# Mutating a minibinder against a phage tail assembly chaperone

The target was the phage tail assembly chaperone protein (TAC) from Chryseobacterium. Its modelled binding site was a mostly helical surface that mixed aromatic and aliphatic side chains with polar and charged ones.

Target sequence: MNHTVLTFNEVQYKAKFGLTVIGQTIKDLNTDLTSFFNEFANNAPLVAPVLIFNSLKKGNPEVEFTLEQVEDMIDEDGGLASPQLKKFLEGFTASIKVDVEPGKQKKAPVKKK

Starting minibinder, 66 residues: MTYAEERLYLLKLLLIGAFDILAIKIEIATGDLSEEERRENEEELGRTQREFRATVRALEELEASQ

The predicted pose of the binder on its target:
Amino acid sequence: MNHTVLTFNEVQYKAKFGLTVIGQTIKDLNTDLTSFFNEFANNAPLVAPVLIFNSLKKGNPEVEFTLEQVEDMIDEDGGLASPQLKKFLEGFTASIKVDVEPGKQKKAPVKKK
Amino acid sequence: MTYAEERLYLLKLLLIGAFDILAIKIEIATGDLSEEERRENEEELGRTQREFRATVRALEELEASQ
């Protein structure tokens, strides 16, 4: 699936996935591909809002998002504990795994509950 | 597999690894986990981080061979 639906303040937005979203995020962070992955793995609070911002802009071209607005929406939804952040990350990961050969796909958080 | 194909494959693996690491870290930090669930997530995080580092190294070796 090339998108997910995120809900902020009772409004639904289409968050699109794809390499162009990743590429634009790398440009916005003024970094390169390898550094981006290291930053994402180690400094998610710095990287994830920019990724979501670009995903939302692509999915909702009629809406004038700003990065600050997106950061505020995530914080209001719980910040790192945000269910919408979790939904976004799971959806994005799943969209990438479709393109990867078996044997290297895996690793979701170990479930509990 | 060509250089370009191998590079793209490794980049996709890095992306998957980075997302998995983040998701596991968030679950550990914010989840309502039992002691056993926390231990299982911490073990999975360690495995995932090691695989991520190995993939970074593989990409570096591929780039150096060109």
């Amino acid at each position: 699936m090339n998108h997910t639906v995120l809900t902020f303040n009772e409004v639904q937005y289409k968050a699109k996935f794809g390499l162009t979203v990743i590429g634009q995020t790398i440009k916005d962070l003024n970094t390169d591909l390898t550094s981006f992955f290291n930053e994402f793995a180690n400094n998610a609070p710095l990287v994830a809002p920019v990724l979501i911002f670009n995903s939302l802009k692509k999915g909702n071209p009629e809406v004038e998002f700003t990065l600050e607005q997106v950061e505020d929406m995530i914080d209001e939804d719980g910040g790192l504990a945000s269910p919408q952040l979790k939904k976004f990350l799971e959806g994005f990961t799943a969209s990438i795994k479709v393109d990867v050969e078996p044997g290297k796909q895996k690793k979701a958080p170990v479930k509990k509950k | 597999m060509t250089y370009a194909e191998e590079r793209l494959y490794l980049l996709k693996l890095l992306l998957i690894g980075a997302f998995d690491i983040l998701a596991i870290k968030i679950e550990i930090a914010t989840g309502d986990l039992s002691e056993e669930e926390r231990r299982e997530n911490e073990e999975e995080l360690g495995r995932t981080q090691r695989e991520f580092r190995a993939t970074v190294r593989a990409l570096e070796e591929l780039e150096a061979s060109q």

All structures and binding outcomes were computed rather than measured. Each candidate was made from, and compared with, the best design so far, called the parent.

## Candidate 1: A18M

In the computational screen, A18M was predicted to strengthen binding. The starting design could not be placed reliably on the target, whereas M18, in the binder's first helix, rested against target F36 and F40. Methionine's long, flexible side chain probably reached aromatic rings that alanine could not. This candidate became the parent.

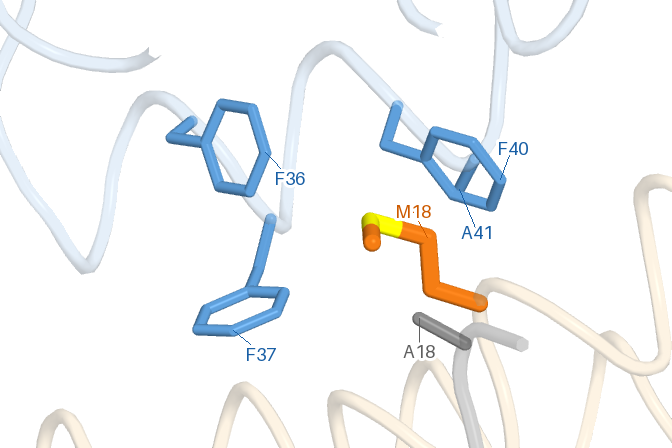
A18M, with the old side chain in gray, the new one in orange, and target F36, F37, F40 and A41 in blue. Here and below, any dashes link polar atoms that lie close in one sampled model; a bond that most other predictions lack is treated as absent in the text.

## Candidate 2: I16D

When I16D was introduced into the parent, predicted binding declined sharply. I16 had lain against target I96, K97 and V100, and with aspartate no dependable complex emerged. A carboxylate likely paid heavily for shedding water beside these hydrocarbon surfaces, despite the nearby lysine.

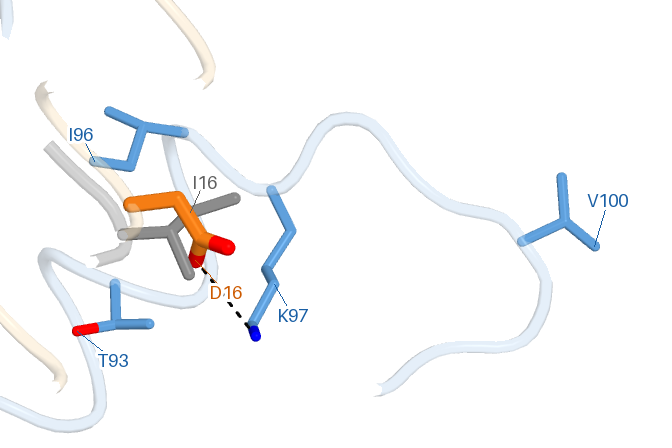
I16D beside target T93, I96, K97 and V100.

## Candidate 3: T30M

The binder bearing T30M was expected to hold the target less well than the parent. T30 had touched target loop residues L80 and A81, and the mutant's placement was uncertain. The loop may have left little room for a longer side chain.

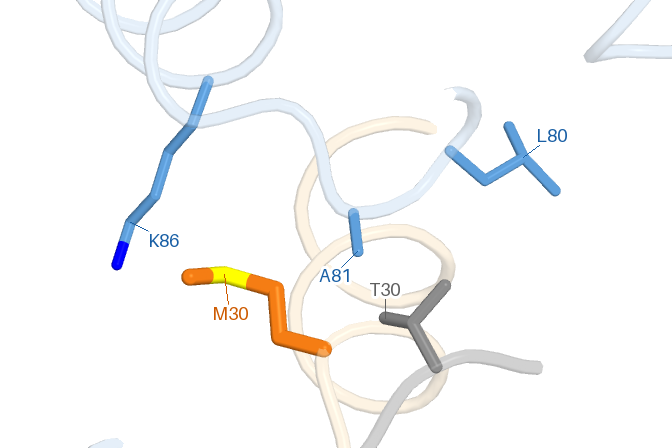
T30M with target L80, A81 and K86.

## Candidate 4: F19Y

F19Y was predicted to weaken binding greatly. F19 had nestled among target L51, L89, F92, T93 and I96, but tyrosine gave no trustworthy bound arrangement. Its extra hydroxyl presumably crowded this largely nonpolar pocket or lacked a hydrogen-bond partner there.

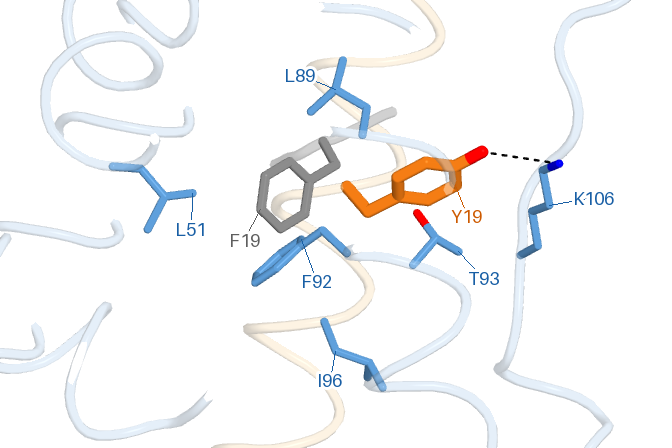
F19Y among target L51, L89, F92, T93 and I96.

## Candidate 5: I26V

With I26V in the parent, modelled binding declined. I26 had contacted target L80 and L85, and after the mutation the docking became unreliable. Valine, one carbon smaller, may have fallen short of these residues.

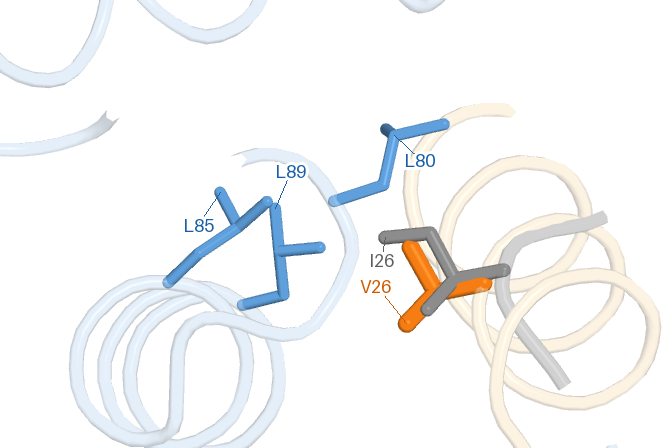
I26V near target L80, L85 and L89.

## Candidate 6: K12Y

The K12Y binder was predicted to stick far worse than the parent. K12 had formed a salt bridge with target D99 while also leaning on target I96 and V100. The mutant had no well-defined position, plausibly because tyrosine could not supply the charge pairing.

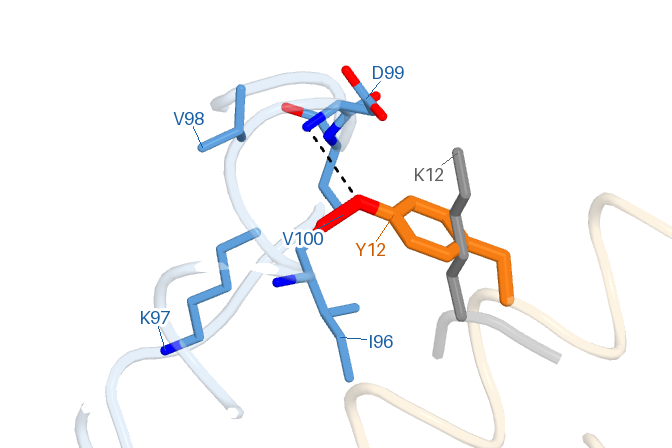
K12Y alongside target I96, D99 and V100.

## Candidate 7: T30W

The screen predicted weaker binding for T30W. Threonine's contacts with target L80 and A81 gave way to an uncertain complex. Together with T30M, this suggested that large hydrophobic side chains fitted poorly beside the loop.

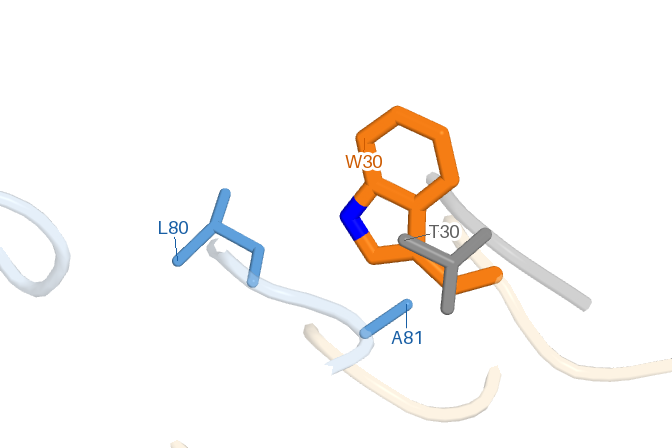
T30W next to target L80 and A81.

## Candidate 8: I26Q

When I26Q was introduced, computed binding held about steady. Glutamine replaced isoleucine's packing against target L80 and L85 with hydrogen bonds to the backbone of target L80 and S82, plus contact with target K86. Binder K12, F19 and T30 lost touch with target I96, T93 and L80, respectively. The new bonds, which valine's side chain could not offer, apparently offset these losses. The parent was retained.

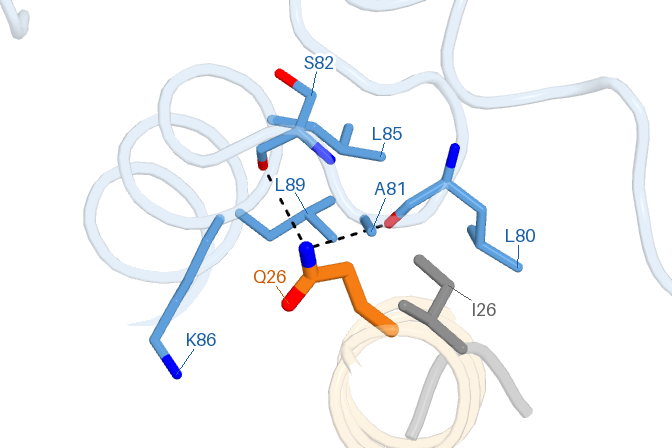
I26Q with target L80, S82, L85 and K86.

## Candidate 9: D20P

The binder carrying D20P was expected to bind worse than the parent. D20 had only grazed target T93, yet the mutant could not be docked with confidence. Proline lacks the amide hydrogen needed for helical hydrogen bonding, so it probably disturbed the first helix.

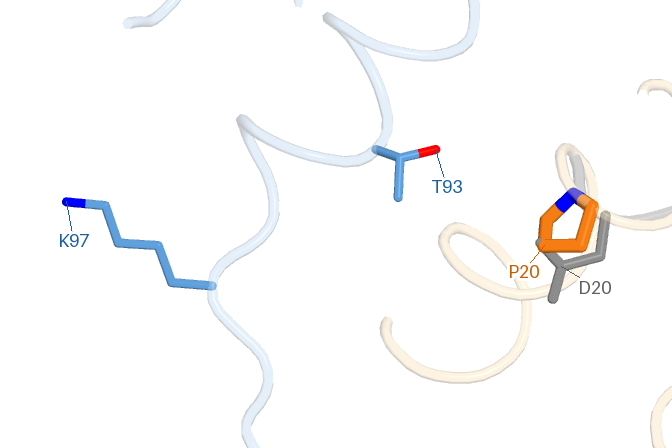
D20P near target T93 and K97.

## Candidate 10: K25Q

K25Q was predicted to weaken binding. Both side chains merely brushed target A41, N42 and A44, with glutamine also skimming target P45. Binder M18 gained contact with target F37, while binder I21 met target A41 and binder Q49 hydrogen-bonded to that alanine's backbone. These contacts did not explain the decline.

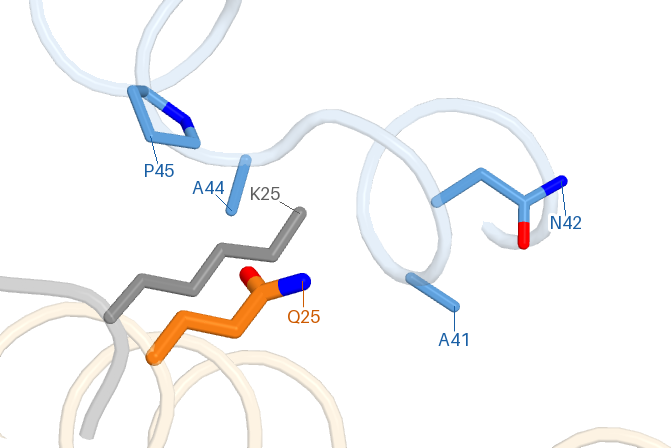
K25Q beside target A41, N42, A44 and P45.

## Candidate 11: L10N

Once L10N entered the parent, predicted binding fell. L10 had made no consistent target contact, but the mutant's binding mode was unclear. The cost may have been indirect, since asparagine favors helices less than leucine does.

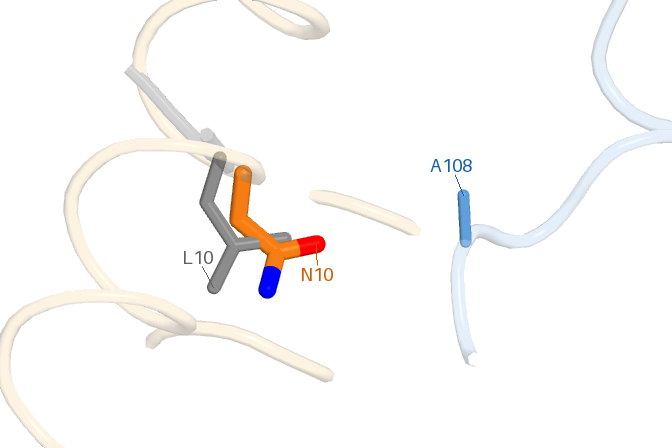
L10N with target A108.

## Candidate 12: K12V

The binder bearing K12V was modelled as binding much worse than the parent. Lysine had engaged target I96, D99 and V100, whereas valine yielded no convincing complex. Two differently shaped neutral replacements had now fared alike, pointing to the salt bridge as the likely missing feature.

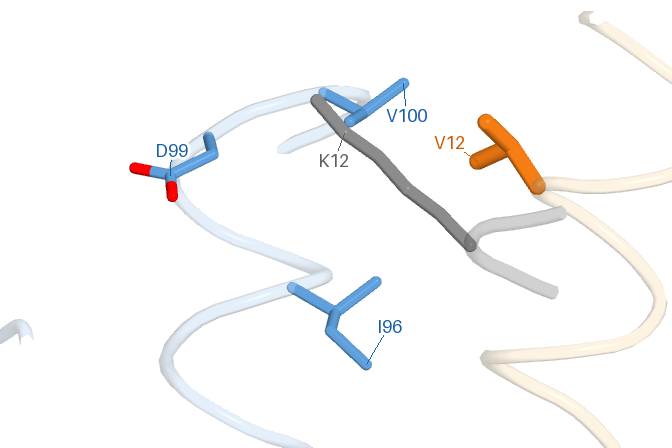
K12V near target I96, D99 and V100.

## Candidate 13: F19M

In the screen, F19M was predicted to leave binding essentially unchanged. Methionine kept contact with target L51, F92 and T93 but not L89 or I96, and binder F52 parted from target A41. Set against F19Y, this suggested that nonpolar character mattered more here than an aromatic ring. The parent kept F19.

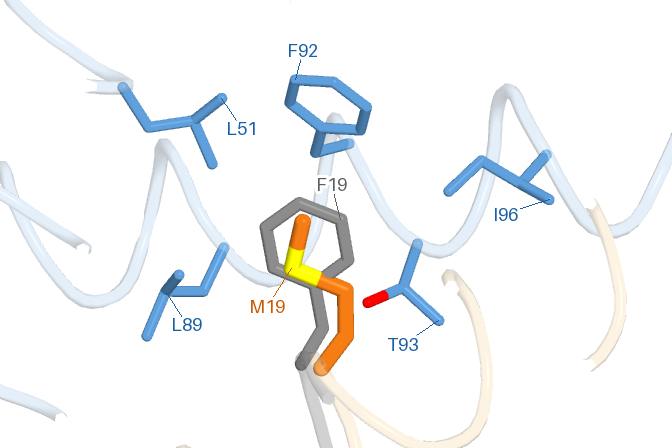
F19M among target L51, L89, F92, T93 and I96.

## Candidate 14: L14A

When L14A was introduced, predicted binding improved. Alanine touched target F37, as leucine had. Binder Y9, M18 and F19 gained contacts with target V100, F37 and F40, respectively, while binder I26 lost target L85 and binder F52 lost target A41. Less bulk beside target F37 may have let the helix settle more favorably. The new parent carried L14A+A18M.

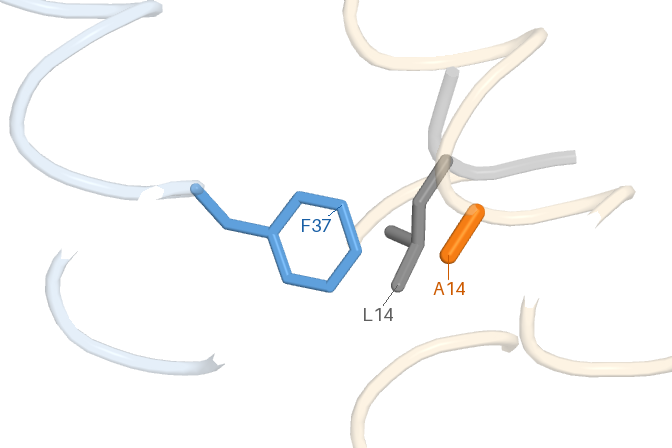
L14A beside target F37.

## Candidate 15: L11Y

The L11Y binder was expected to stick about as well as the parent. Tyrosine preserved leucine's contacts with target L33 and F37 and added target L19, while binder I21 reached target A41. The position seemed to tolerate a larger side chain without profiting from it, and L11 stayed.

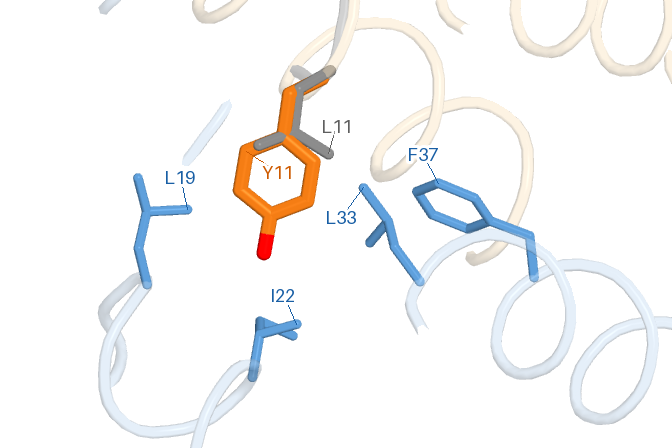
L11Y with target L19, I22, L33 and F37.

## Candidate 16: L22V

L22V was predicted to strengthen binding greatly. Leucine had met target F40, A44 and L89. Valine kept only the first two, but binder I21 and F52 both gained contact with target A41. The shorter side chain perhaps let both binder helices sit more snugly there, although the contacts alone hardly accounted for so large a gain. L22V was carried forward.

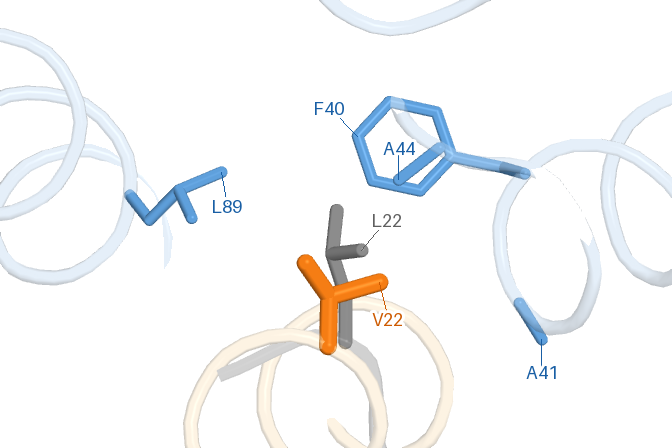
L22V near target F40, A41, A44 and L89.

## Candidate 17: A23L

With A23L added to the parent, modelled binding improved. Alanine had touched P109 in the target's C-terminal tail, whereas leucine lay against target K86, L89 and E90. Other tail contacts disappeared: binder E27 with target P109, binder E40 with target V110, and a hydrogen bond from binder N41 to that valine's backbone. Leucine's fit against the target helix probably outweighed these losses, and the mutation was kept.

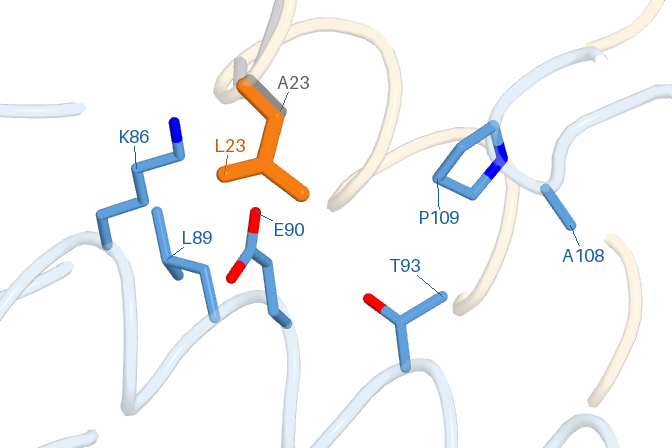
A23L with target K86, L89, E90 and P109.

## The final design: L14A+A18M+L22V+A23L

Candidate 17 ranked highest overall, with far better predicted binding than the starting design.

Final sequence: MTYAEERLYLLKLALIGMFDIVLIKIEIATGDLSEEERRENEEELGRTQREFRATVRALEELEASQ

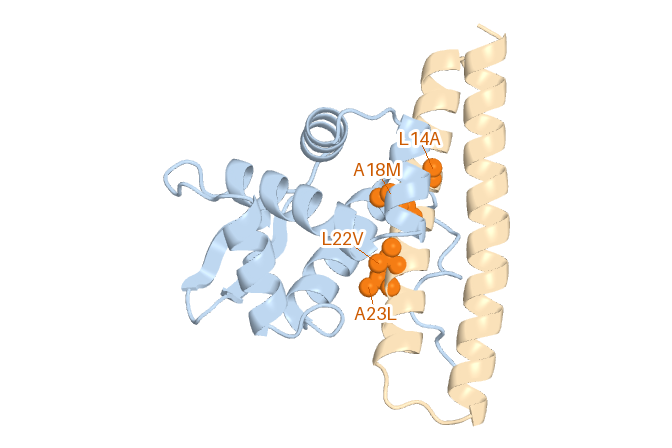
The final complex, with the target in pale blue, the binder in pale orange, and side chains that differ from the start as orange spheres.

## What this target wanted from a binder

The predictions favored a largely hydrophobic face along the binder's first helix. Binder M18 covered target F36, F37 and F40, L23 reached target L89, and I16 lay against target I96 and V100. Binder position 19 accepted phenylalanine or methionine in the pocket around target F92. Binder L11 and L15, with F52 and V56 from the second helix, added contacts around target F37.

Size had to match the local surface. The models preferred the smaller alanine at binder position 14 and valine at 22, and threonine over bulkier residues at 30. Polar groups suited places where they found partners: K12 paired with target D99, and glutamine served about as well as isoleucine at 26.

The predictions argued against aspartate at binder position 16, tyrosine at 19, valine at 26, and the neutral replacements tried for K12 and K25. They also disfavored poor helix formers, proline at 20 and asparagine at 10, even where the original residue made little or no contact with the target.